# Mutating a nanobody against yeast free methionine-R-sulfoxide reductase

A helical glutamate, touched by three residues of the starting binder, marks the site on free methionine-R-sulfoxide reductase from Saccharomyces cerevisiae. The binder is a 125-residue nanobody. All structures and binding effects here are computed predictions, not experimental measurements.

Target sequence: MGSSTGFHHADHVNYSSNLNKEEILEQLLLSYEGLSDGQVNWVCNLSNASSLIWHAYKSLAVDINWAGFYVTQASEENTLILGPFQGKVACQMIQFGKGVCGTAASTKETQIVPDVNKYPGHIACDGETKSEIVVPIISNDGKTLGVIDIDCLDYEGFDHVDKEFLEKLAKLINKSCVFK

Starting nanobody: QVQLQESGGGLVQPGGSLRLSCAASGFTVGSKVMSWVRQAPGEGREWVSYISRYIDLSYYADSVKGRFTIARDNVKNTLYLLMDSLKSDDTAVYYCARLPPGKYVTPGNFENFVWGQGTQVTVSS

Predicted structure:
């Protein structure tokens, strides 16, 4: 029985077991570009992006427990509000400068946290998280539009390869999404 | 109407170089993810390279990494493939292609790609 349009169950990322980390992350970026072509709505694009991130890291056997976004609240530039994500419910609002996400937002620098218990001011939205990476999404005029946030149940879940590719994703999000 | 027209193919000795061009009309090459895809005789289509639509990001198949370079010229609305250190295994018809909007990419799935006519590259001693 052949598949038909009405029976498609997997118009989603399916990574080959022989792809290395860089190849999987490159496919993530390419897939985001394809999905966001002709779509400027950030809820749509970030919902797809959170799914792409989740499945890429699961495919890499990185034991992530949360992947998603916080976005700068339109009515207040110093506050992040929960955006699209995969995982358990999370903190709804995070102030700039507070926690890993707030620090990425205020400093506009990627935060690689090998052990959250050693990070001063860590906000524990999930007590099982051991490591985290947060990448700010910066507008053309230098404002923080939001952050990419990924949590892992193991120590040292993320490194400079993750930073490199997630910063490219952040640039693509800035170019493809309208946050108004 | 959208059209892609490749040129620059030909016969070349191993170790040689070629530059393929793809003139586009009906859309701006910088606004789309663009790709080069090749098909050797009796084989399926194989991705060679793609280029991002907003940032300086290019991806290459392992078989061509370090030898091929994808580029575009937005003023001329043209996509290029610069091929160096050519091998007999590079013999194929090379297609310029545009990825479809609203779809994620999987290896080997070229559904709804917009294709050019192809240009033959033959690497022979």
């Amino acid at each position: 029985m052949g598949s038909s349009t009405g029976f498609h169950h997997a118009d989603h990322v399916n990574y080959s077991s022989n792809l290395n980390k860089e190849e999987i992350l490159e496919q993530l970026l390419l897939s985001y570009e394809g999905l966001s072509d002709g779509q400027v709505n950030w809820v749509c694009n970030l919902s797809n992006a959170s799914s792409l991130i989740w499945h890429a890291y699961k495919s890499l056997a990185v034991d992530i427990n949360w992947a998603g976004f916080y976005v700068t609240q339109a009515s207040e530039e110093n506050t992040l509000i929960l955006g699209p994500f995969q995982g358990k419910v999370a903190c709804q609002m995070i102030q700039f400068g507070k926690g890993v996400c707030g620090t990425a937002a205020s400093t506009k620098e990627t935060q690689i946290v090998p052990d959250v218990n050693k990070y001063p001011g860590h906000i524990a939205c999930d007590g099982e998280t051991k490591s985290e990476i947060v990448v700010p999404i910066i507008s053309n005029d230098g404002k923080t539009l939001g952050v990419i946030d990924i949590d892992c149940l193991d120590y040292e879940g993320f490194d400079h390869v993750d930073k490199e590719f997630l910063e490219k994703l952040a640039k693509l999000i800035n170019k493809s999404c309208v946050f108004k | 109407q959208v059209q892609l027209q490749e040129s620059g193919g030909g016969l070349v000795q191993p170790g040689g170089s070629l530059r393929l061009s793809c003139a586009a009309s009906g859309f701006t090459v910088g606004s789309k993810v663009m790709s080069w895809v090749r098909q050797a005789p009796g084989e399926g289509r194989e991705w060679v390279s793609y280029i991002s639509r907003y940032i300086d990001l290019s991806y290459y198949a392992d078989s061509v990494k370090g030898r091929f370079t994808i580029a575009r010229d937005n003023v001329k609305n043209t996509l290029y493939l610069l091929m160096d250190s050519l091998k007999s295994d590079d013999t194929a018809v090379y297609y310029c292609a545009r990825l479809p909007p609203g779809k994620y990419v999987t290896p080997g799935n070229f559904e709804n790609f917009v294709w050019g006519q192809g240009t033959q590259v033959t690497v022979s001693s």

Numbering is sequential along each chain, not by an antibody scheme. Each variant mutates the incumbent, the best binder so far.

## 1. K103Y

Binder K103, in CDR3, makes a backbone-to-backbone hydrogen bond with target L35. The binder with K103Y is predicted to match the incumbent. The pose shifts, but tyrosine keeps that bond, probably because it needs no particular side chain. The starting design stays.

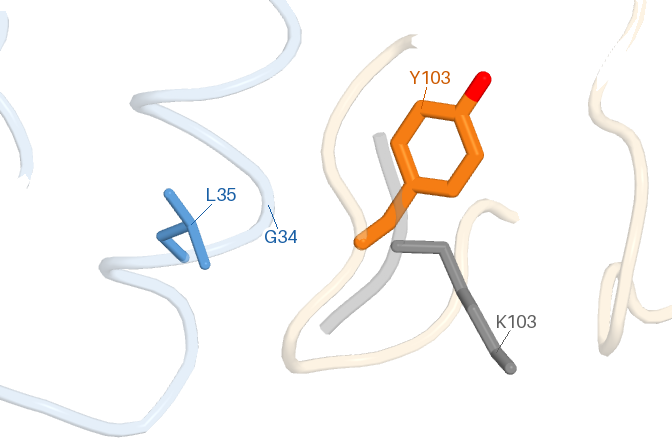
K103Y beside target G34 and L35, with the old side chain gray, the new orange and target residues blue. Here and below, any dashes link polar atoms that lie close in one sampled model; the description keeps to bonds found in a majority of the models.

## 2. K103L/Y104S

Binder K103 bonds to target L35, while Y104 lies against target D11, H12, V13, S31 and L35. Flag on K103L/Y104S: no predicted change in affinity. Leucine only grazes the target, but serine hydrogen-bonds to target S31 and retains L35, perhaps offsetting the lost packing.

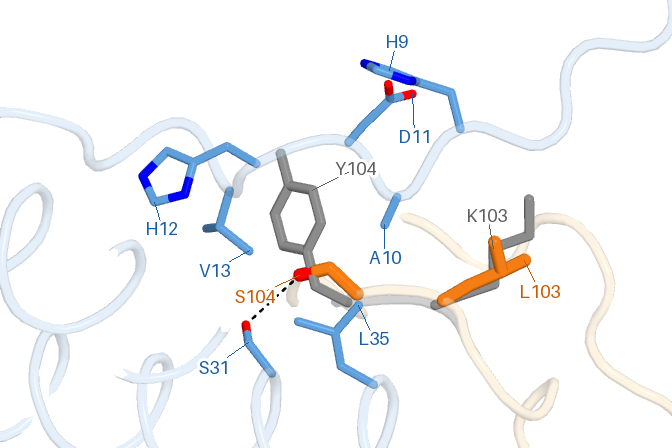
K103L/Y104S near target H12, V13, S31 and L35.

## 3. I55D/P101S/Y104I

Binder I55 touches target K168 and L172, P101 touches target D37, and Y104 spans target D11–V13, S31 and L35. Under I55D/P101S/Y104I, modelled affinity holds steady. Aspartate finds no lasting partner, serine hydrogen-bonds to target D37, and isoleucine meets target F7 and L35. A new salt bridge from binder D56 to target K175 may compensate for the losses.

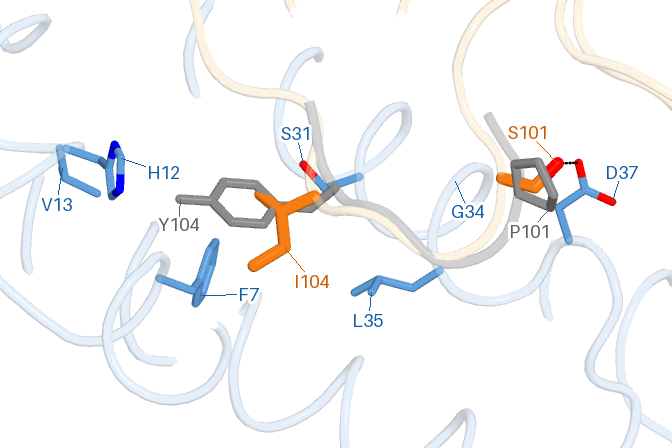
P101S/Y104I near target F7, L35 and D37.

## 4. Y54W/L57W

In CDR2, binder Y54 rests on target K175 and L57 on target K168. Carrying Y54W/L57W, the binder forms a stronger predicted interaction and becomes the incumbent. W54 adds target S176, and W57 adds target E26 and F165. Broader packing may explain the gain, though neither mutation is isolated.

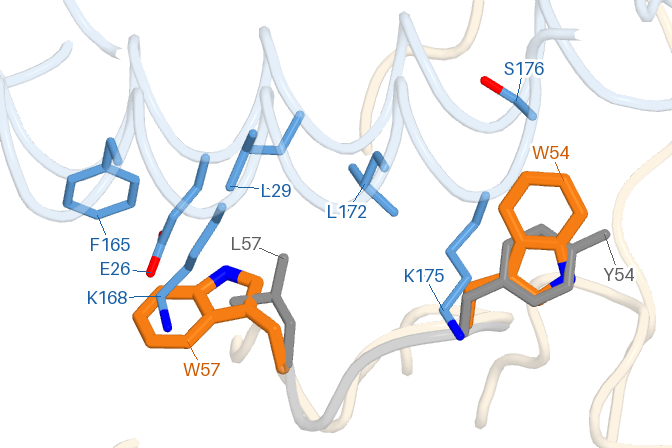
Y54W/L57W near target E26, F165, K168, K175 and S176.

## 5. W54K/W57D/S58A

The binder's new tryptophans cover the patches around target K175 and K168; its S58 has no stable contact. With W54K/W57D/S58A, the binder is expected to match the incumbent. In a shifted pose, K54 meets target L172 and K175, and D57 pairs with target K168. That salt bridge may substitute for aromatic packing.

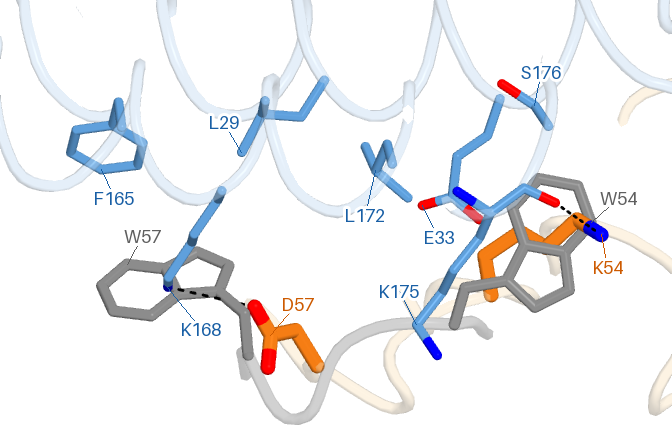
W54K/W57D near target E33, K168, L172 and K175.

## 6. K103Q/P107R

Binder K103 shares backbone bonds with target G34 and L35, and P107 leans on target Q27 and L30. Flag on K103Q/P107R: computed affinity unchanged. Glutamine keeps both bonds and arginine forms a salt bridge with target E23. Binder R53 loses several contacts, possibly cancelling any benefit.

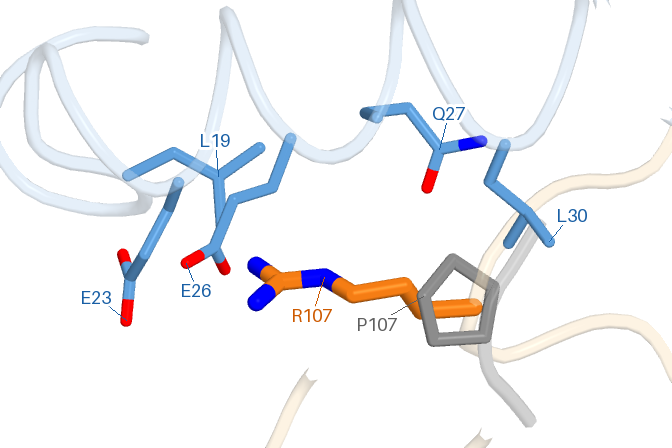
P107R near target E23, Q27 and L30.

## 7. P101S/T106I

Binder P101 sits against target D37, and T106 brushes target Q27. Under P101S/T106I, predicted affinity stays level. Serine adds a hydrogen bond to target D37 as binder G102 loses its own, plausibly an even trade. Isoleucine remains peripheral.

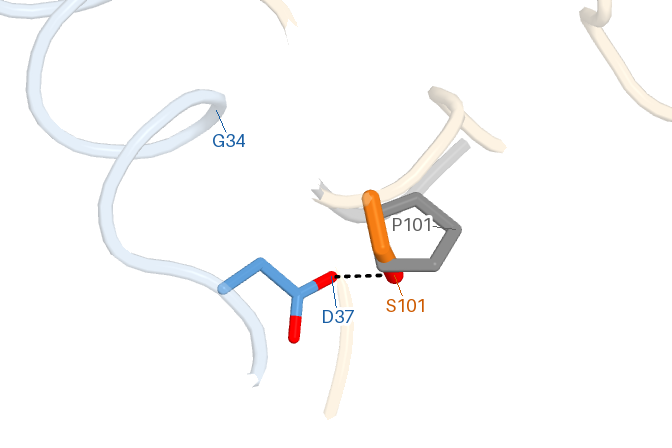
P101S beside target G34 and D37.

## 8. K32H/W54D/W57E

Binder K32, in CDR1, forms a salt bridge with target D37, while W54 and W57 cover target K175 and K168. Carrying K32H/W54D/W57E, the binder forms a weaker modelled interaction than the incumbent. E57 pairs with target K168, but H32 offers only a hydrogen bond and D54 approaches target E33. Poorer charge matching with this acidic patch is a likely cause, though no single mutation can be blamed.

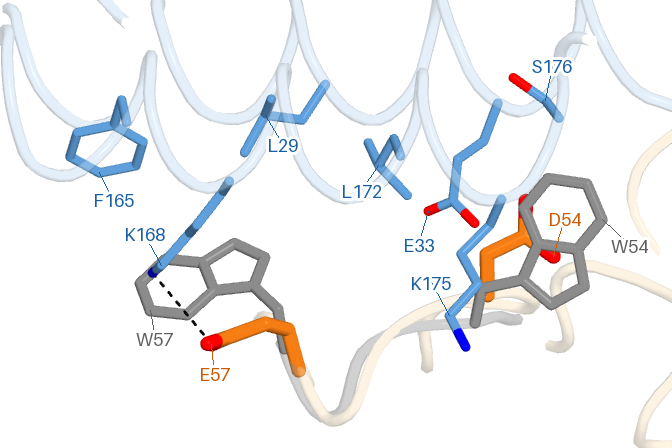
W54D/W57E near target E33, K168 and K175.

## 9. K103Q

Binder K103 holds target G34 and L35 through its backbone. The binder with K103Q is predicted to underperform the incumbent. The pose shifts, and bonds to target G34, S36 and D37 disappear. Since the same mutation is tolerated in variant 6, the rearrangement may matter more than glutamine itself.

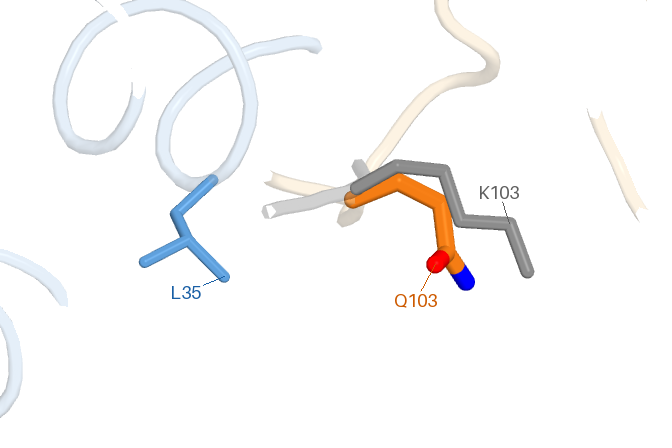
K103Q beside target L35.

## 10. R53H

Binder R53, in CDR2, hydrogen-bonds to target E33 and S36 and forms a salt bridge with target D37. Flag on R53H: predicted affinity loss. The pose moves, and histidine holds only target E33. Shorter and mostly uncharged, it probably cannot span this acidic stretch as arginine does.

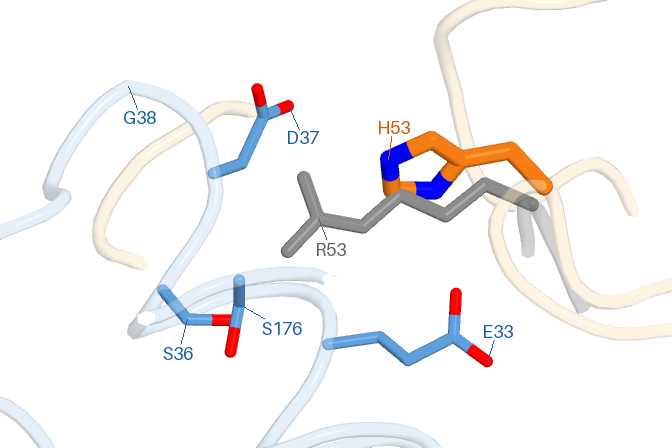
R53H near target E33, S36 and D37.

## 11. I55V

Binder I55 nestles against target K168, K171 and L172. Under I55V, computed affinity holds steady. Valine merely skims target K175, but in a shifted pose binder W57 takes over target K171 and L172, which may cover the loss.

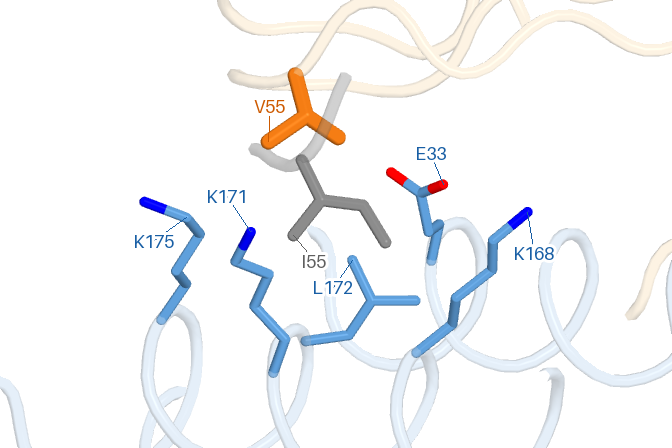
I55V near target K168, K171, L172 and K175.

## 12. S58I/E111L

Neither binder S58 in CDR2 nor E111 in CDR3 has a steady target partner. Carrying S58I/E111L, the binder forms a weaker predicted interaction than the incumbent. L111 reaches target A10, while I58 stays unengaged. The pose shifts and binder S52 loses its bond to target E33, suggesting an indirect cost.

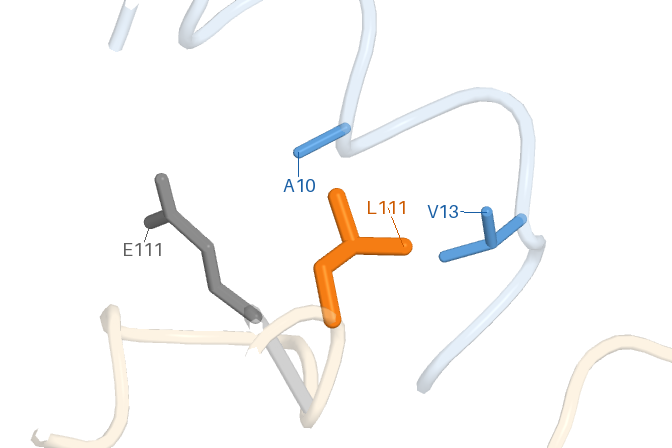
E111L near target A10 and V13, with the old binder laid onto the new pose.

## 13. P107R

Binder P107 contacts target Q27 and L30. The binder with P107R is modelled as matching the incumbent. Arginine again pairs with target E23 and bonds to Q27 through its backbone, perhaps just repaying the lost packing on target L30.

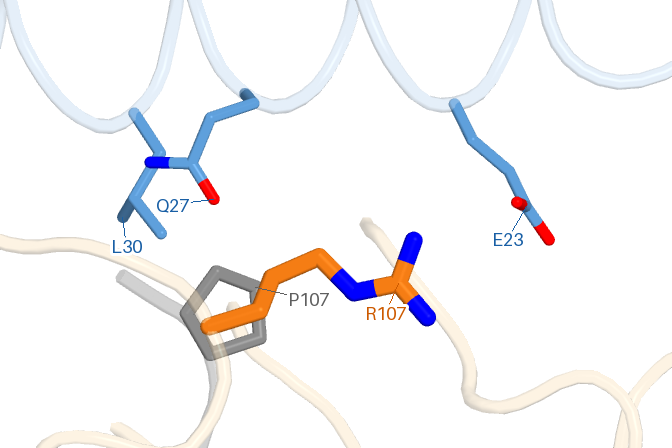
P107R beside target E23, Q27 and L30.

## 14. Y50V/G102R/T106F

Binder Y50 touches target L30, G102 shares backbone bonds with target G34 and D37, and T106 grazes target Q27. Flag on Y50V/G102R/T106F: no expected effect on affinity. Valine and arginine preserve those contacts, arginine adds target G38, and phenylalanine settles on target Q27. The contacts do not clearly explain the tie.

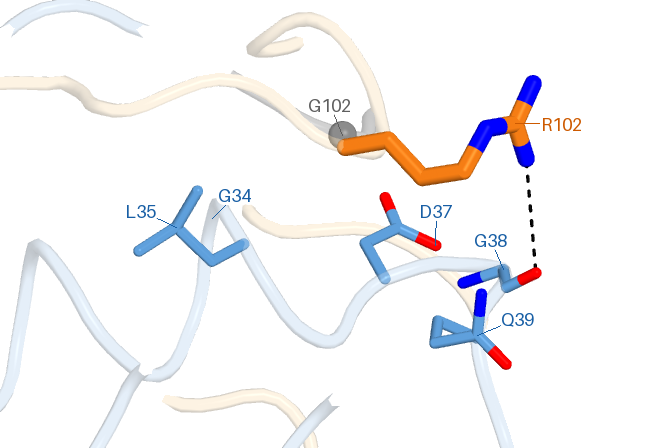
G102R near target G34, D37 and G38.

## 15. W54L/K103Q/Y104I

Binder W54 covers target K175 and S176, and K103 bonds to target G34 and L35. Binder Y104 now bonds to target Q27 and touches target S31 and L52. Under W54L/K103Q/Y104I, predicted affinity goes up, and this design replaces variant 4 as incumbent.

In a shifted pose, L54 meets target L172 and K175, I104 retains target S31 and L52, and Q103 makes only glancing contact. Aliphatic side chains may fit these leucine-bearing patches better, but the credit cannot be divided.

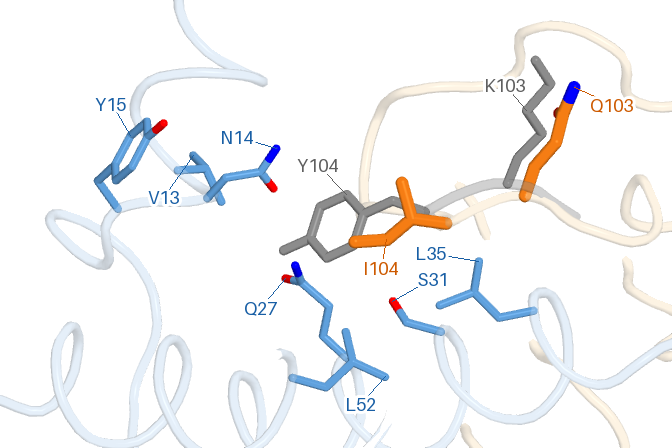
K103Q/Y104I near target Q27, S31, L35 and L52.

## 16. P101S/T106I

Binder P101 still rests on target D37, with T106 just reaching target Q27. Carrying P101S/T106I, the binder forms a predicted interaction that matches the new incumbent's. Serine bonds to target D37 and isoleucine stays marginal, apparently adding too little to matter.

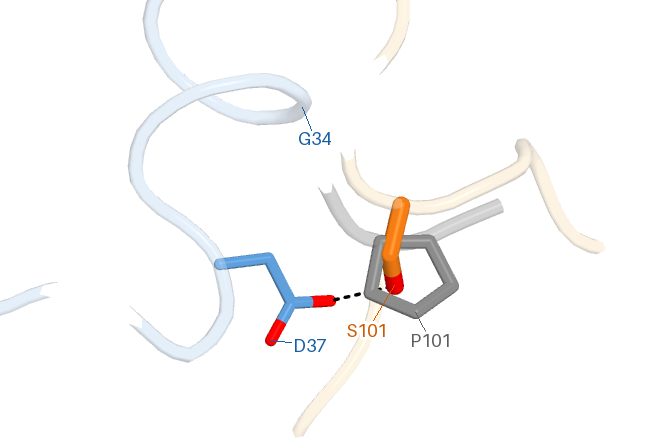
P101S with target G34 and D37.

## 17. P101S

Binder P101, against target D37, now changes alone. The binder with P101S is expected to match the incumbent. The hydrogen bond to target D37 returns, but may be worth little more than the bonds to water it replaces.

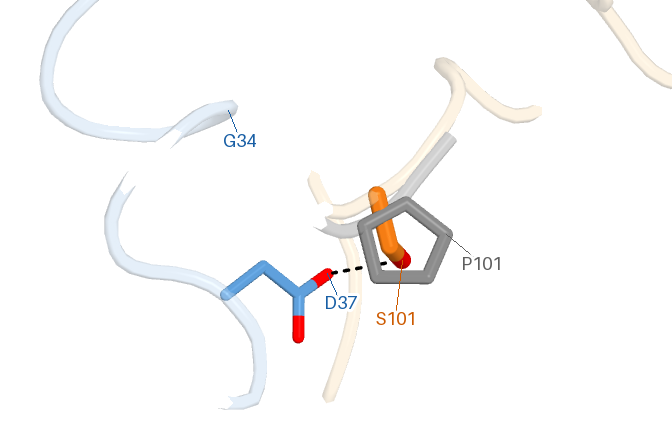
P101S next to target G34 and D37.

## 18. W57S

Binder W57 lies across target E26, L29 and K168. Flag on W57S: predicted affinity gain, making this the incumbent. Serine scarcely reaches target K168, yet binder R53 and L54 now press against target E33, and L54 adds a backbone bond to it. Removing bulk may let CDR2 settle closer, at least with leucine at position 54; in variant 4, tryptophan has a different neighbour there.

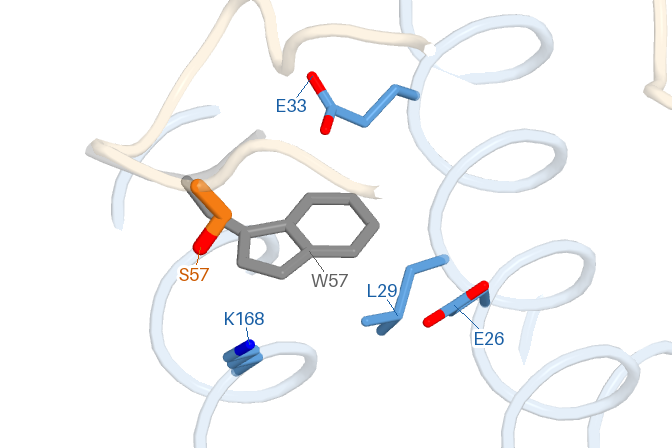
W57S near target E26, L29, E33 and K168.

## 19. G30S/T106I/P107R

Binder G30, in CDR1, has no lasting contact; T106 touches target V13, and P107 target L19 and Q27. Under G30S/T106I/P107R, modelled affinity holds steady. S30 stays unengaged, I106 adds target H9, and R107 pairs with target E23. Lost CDR2 packing on target E33 may offset these additions.

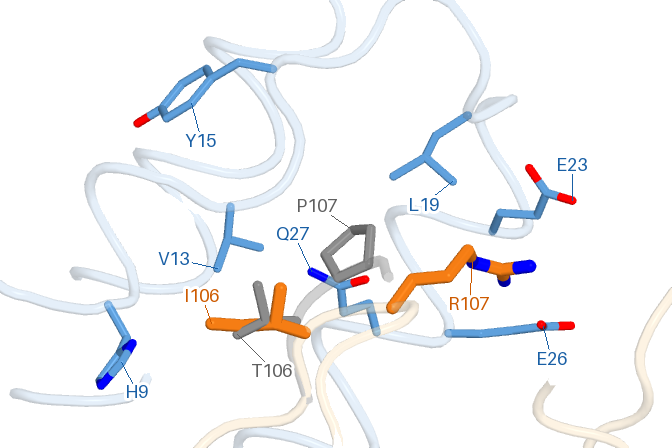
T106I/P107R near target H9, V13, L19, E23 and Q27.

## Final design and target preferences

Variant 18 is the best overall, differing from the start by Y54L/L57S/K103Q/Y104I. It is predicted to bind far better than the start, with a confidently modelled interface.

Final sequence: QVQLQESGGGLVQPGGSLRLSCAASGFTVGSKVMSWVRQAPGEGREWVSYISRLIDSSYYADSVKGRFTIARDNVKNTLYLLMDSLKSDDTAVYYCARLPPGQIVTPGNFENFVWGQGTQVTVSS

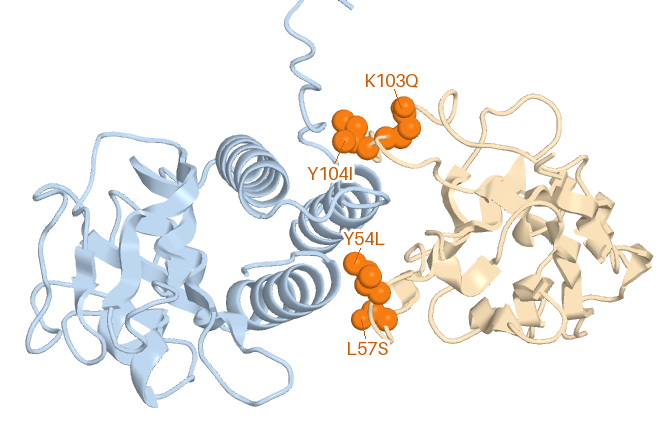
The final complex, with the target pale blue, the binder pale orange and side chains that differ from the start as orange spheres.

The predictions favor a binder centred on target E33–D37. Binder R53 supplies a long, positive side chain across that stretch, supported by K32 at target D37, S52 at target E33 and the G102 backbone at target G34. On either side, the favored design uses aliphatic packing: binder L54 and I55 against target L172 and nearby lysines, and binder I104 and V105 against target L35 and L30. Positions 55 and 104 tolerate alternatives. Alongside binder L54, a small serine at 57 is favored over tryptophan.

The predictions argue against histidine at binder 53, K103Q alone, the S58I/E111L pair, and removing the positive charge at 32 while making 54 and 57 acidic. Extra polar bonds from binder 101 or 107 bring no predicted gain, so a new contact is best weighed against what the rest of the interface gives up.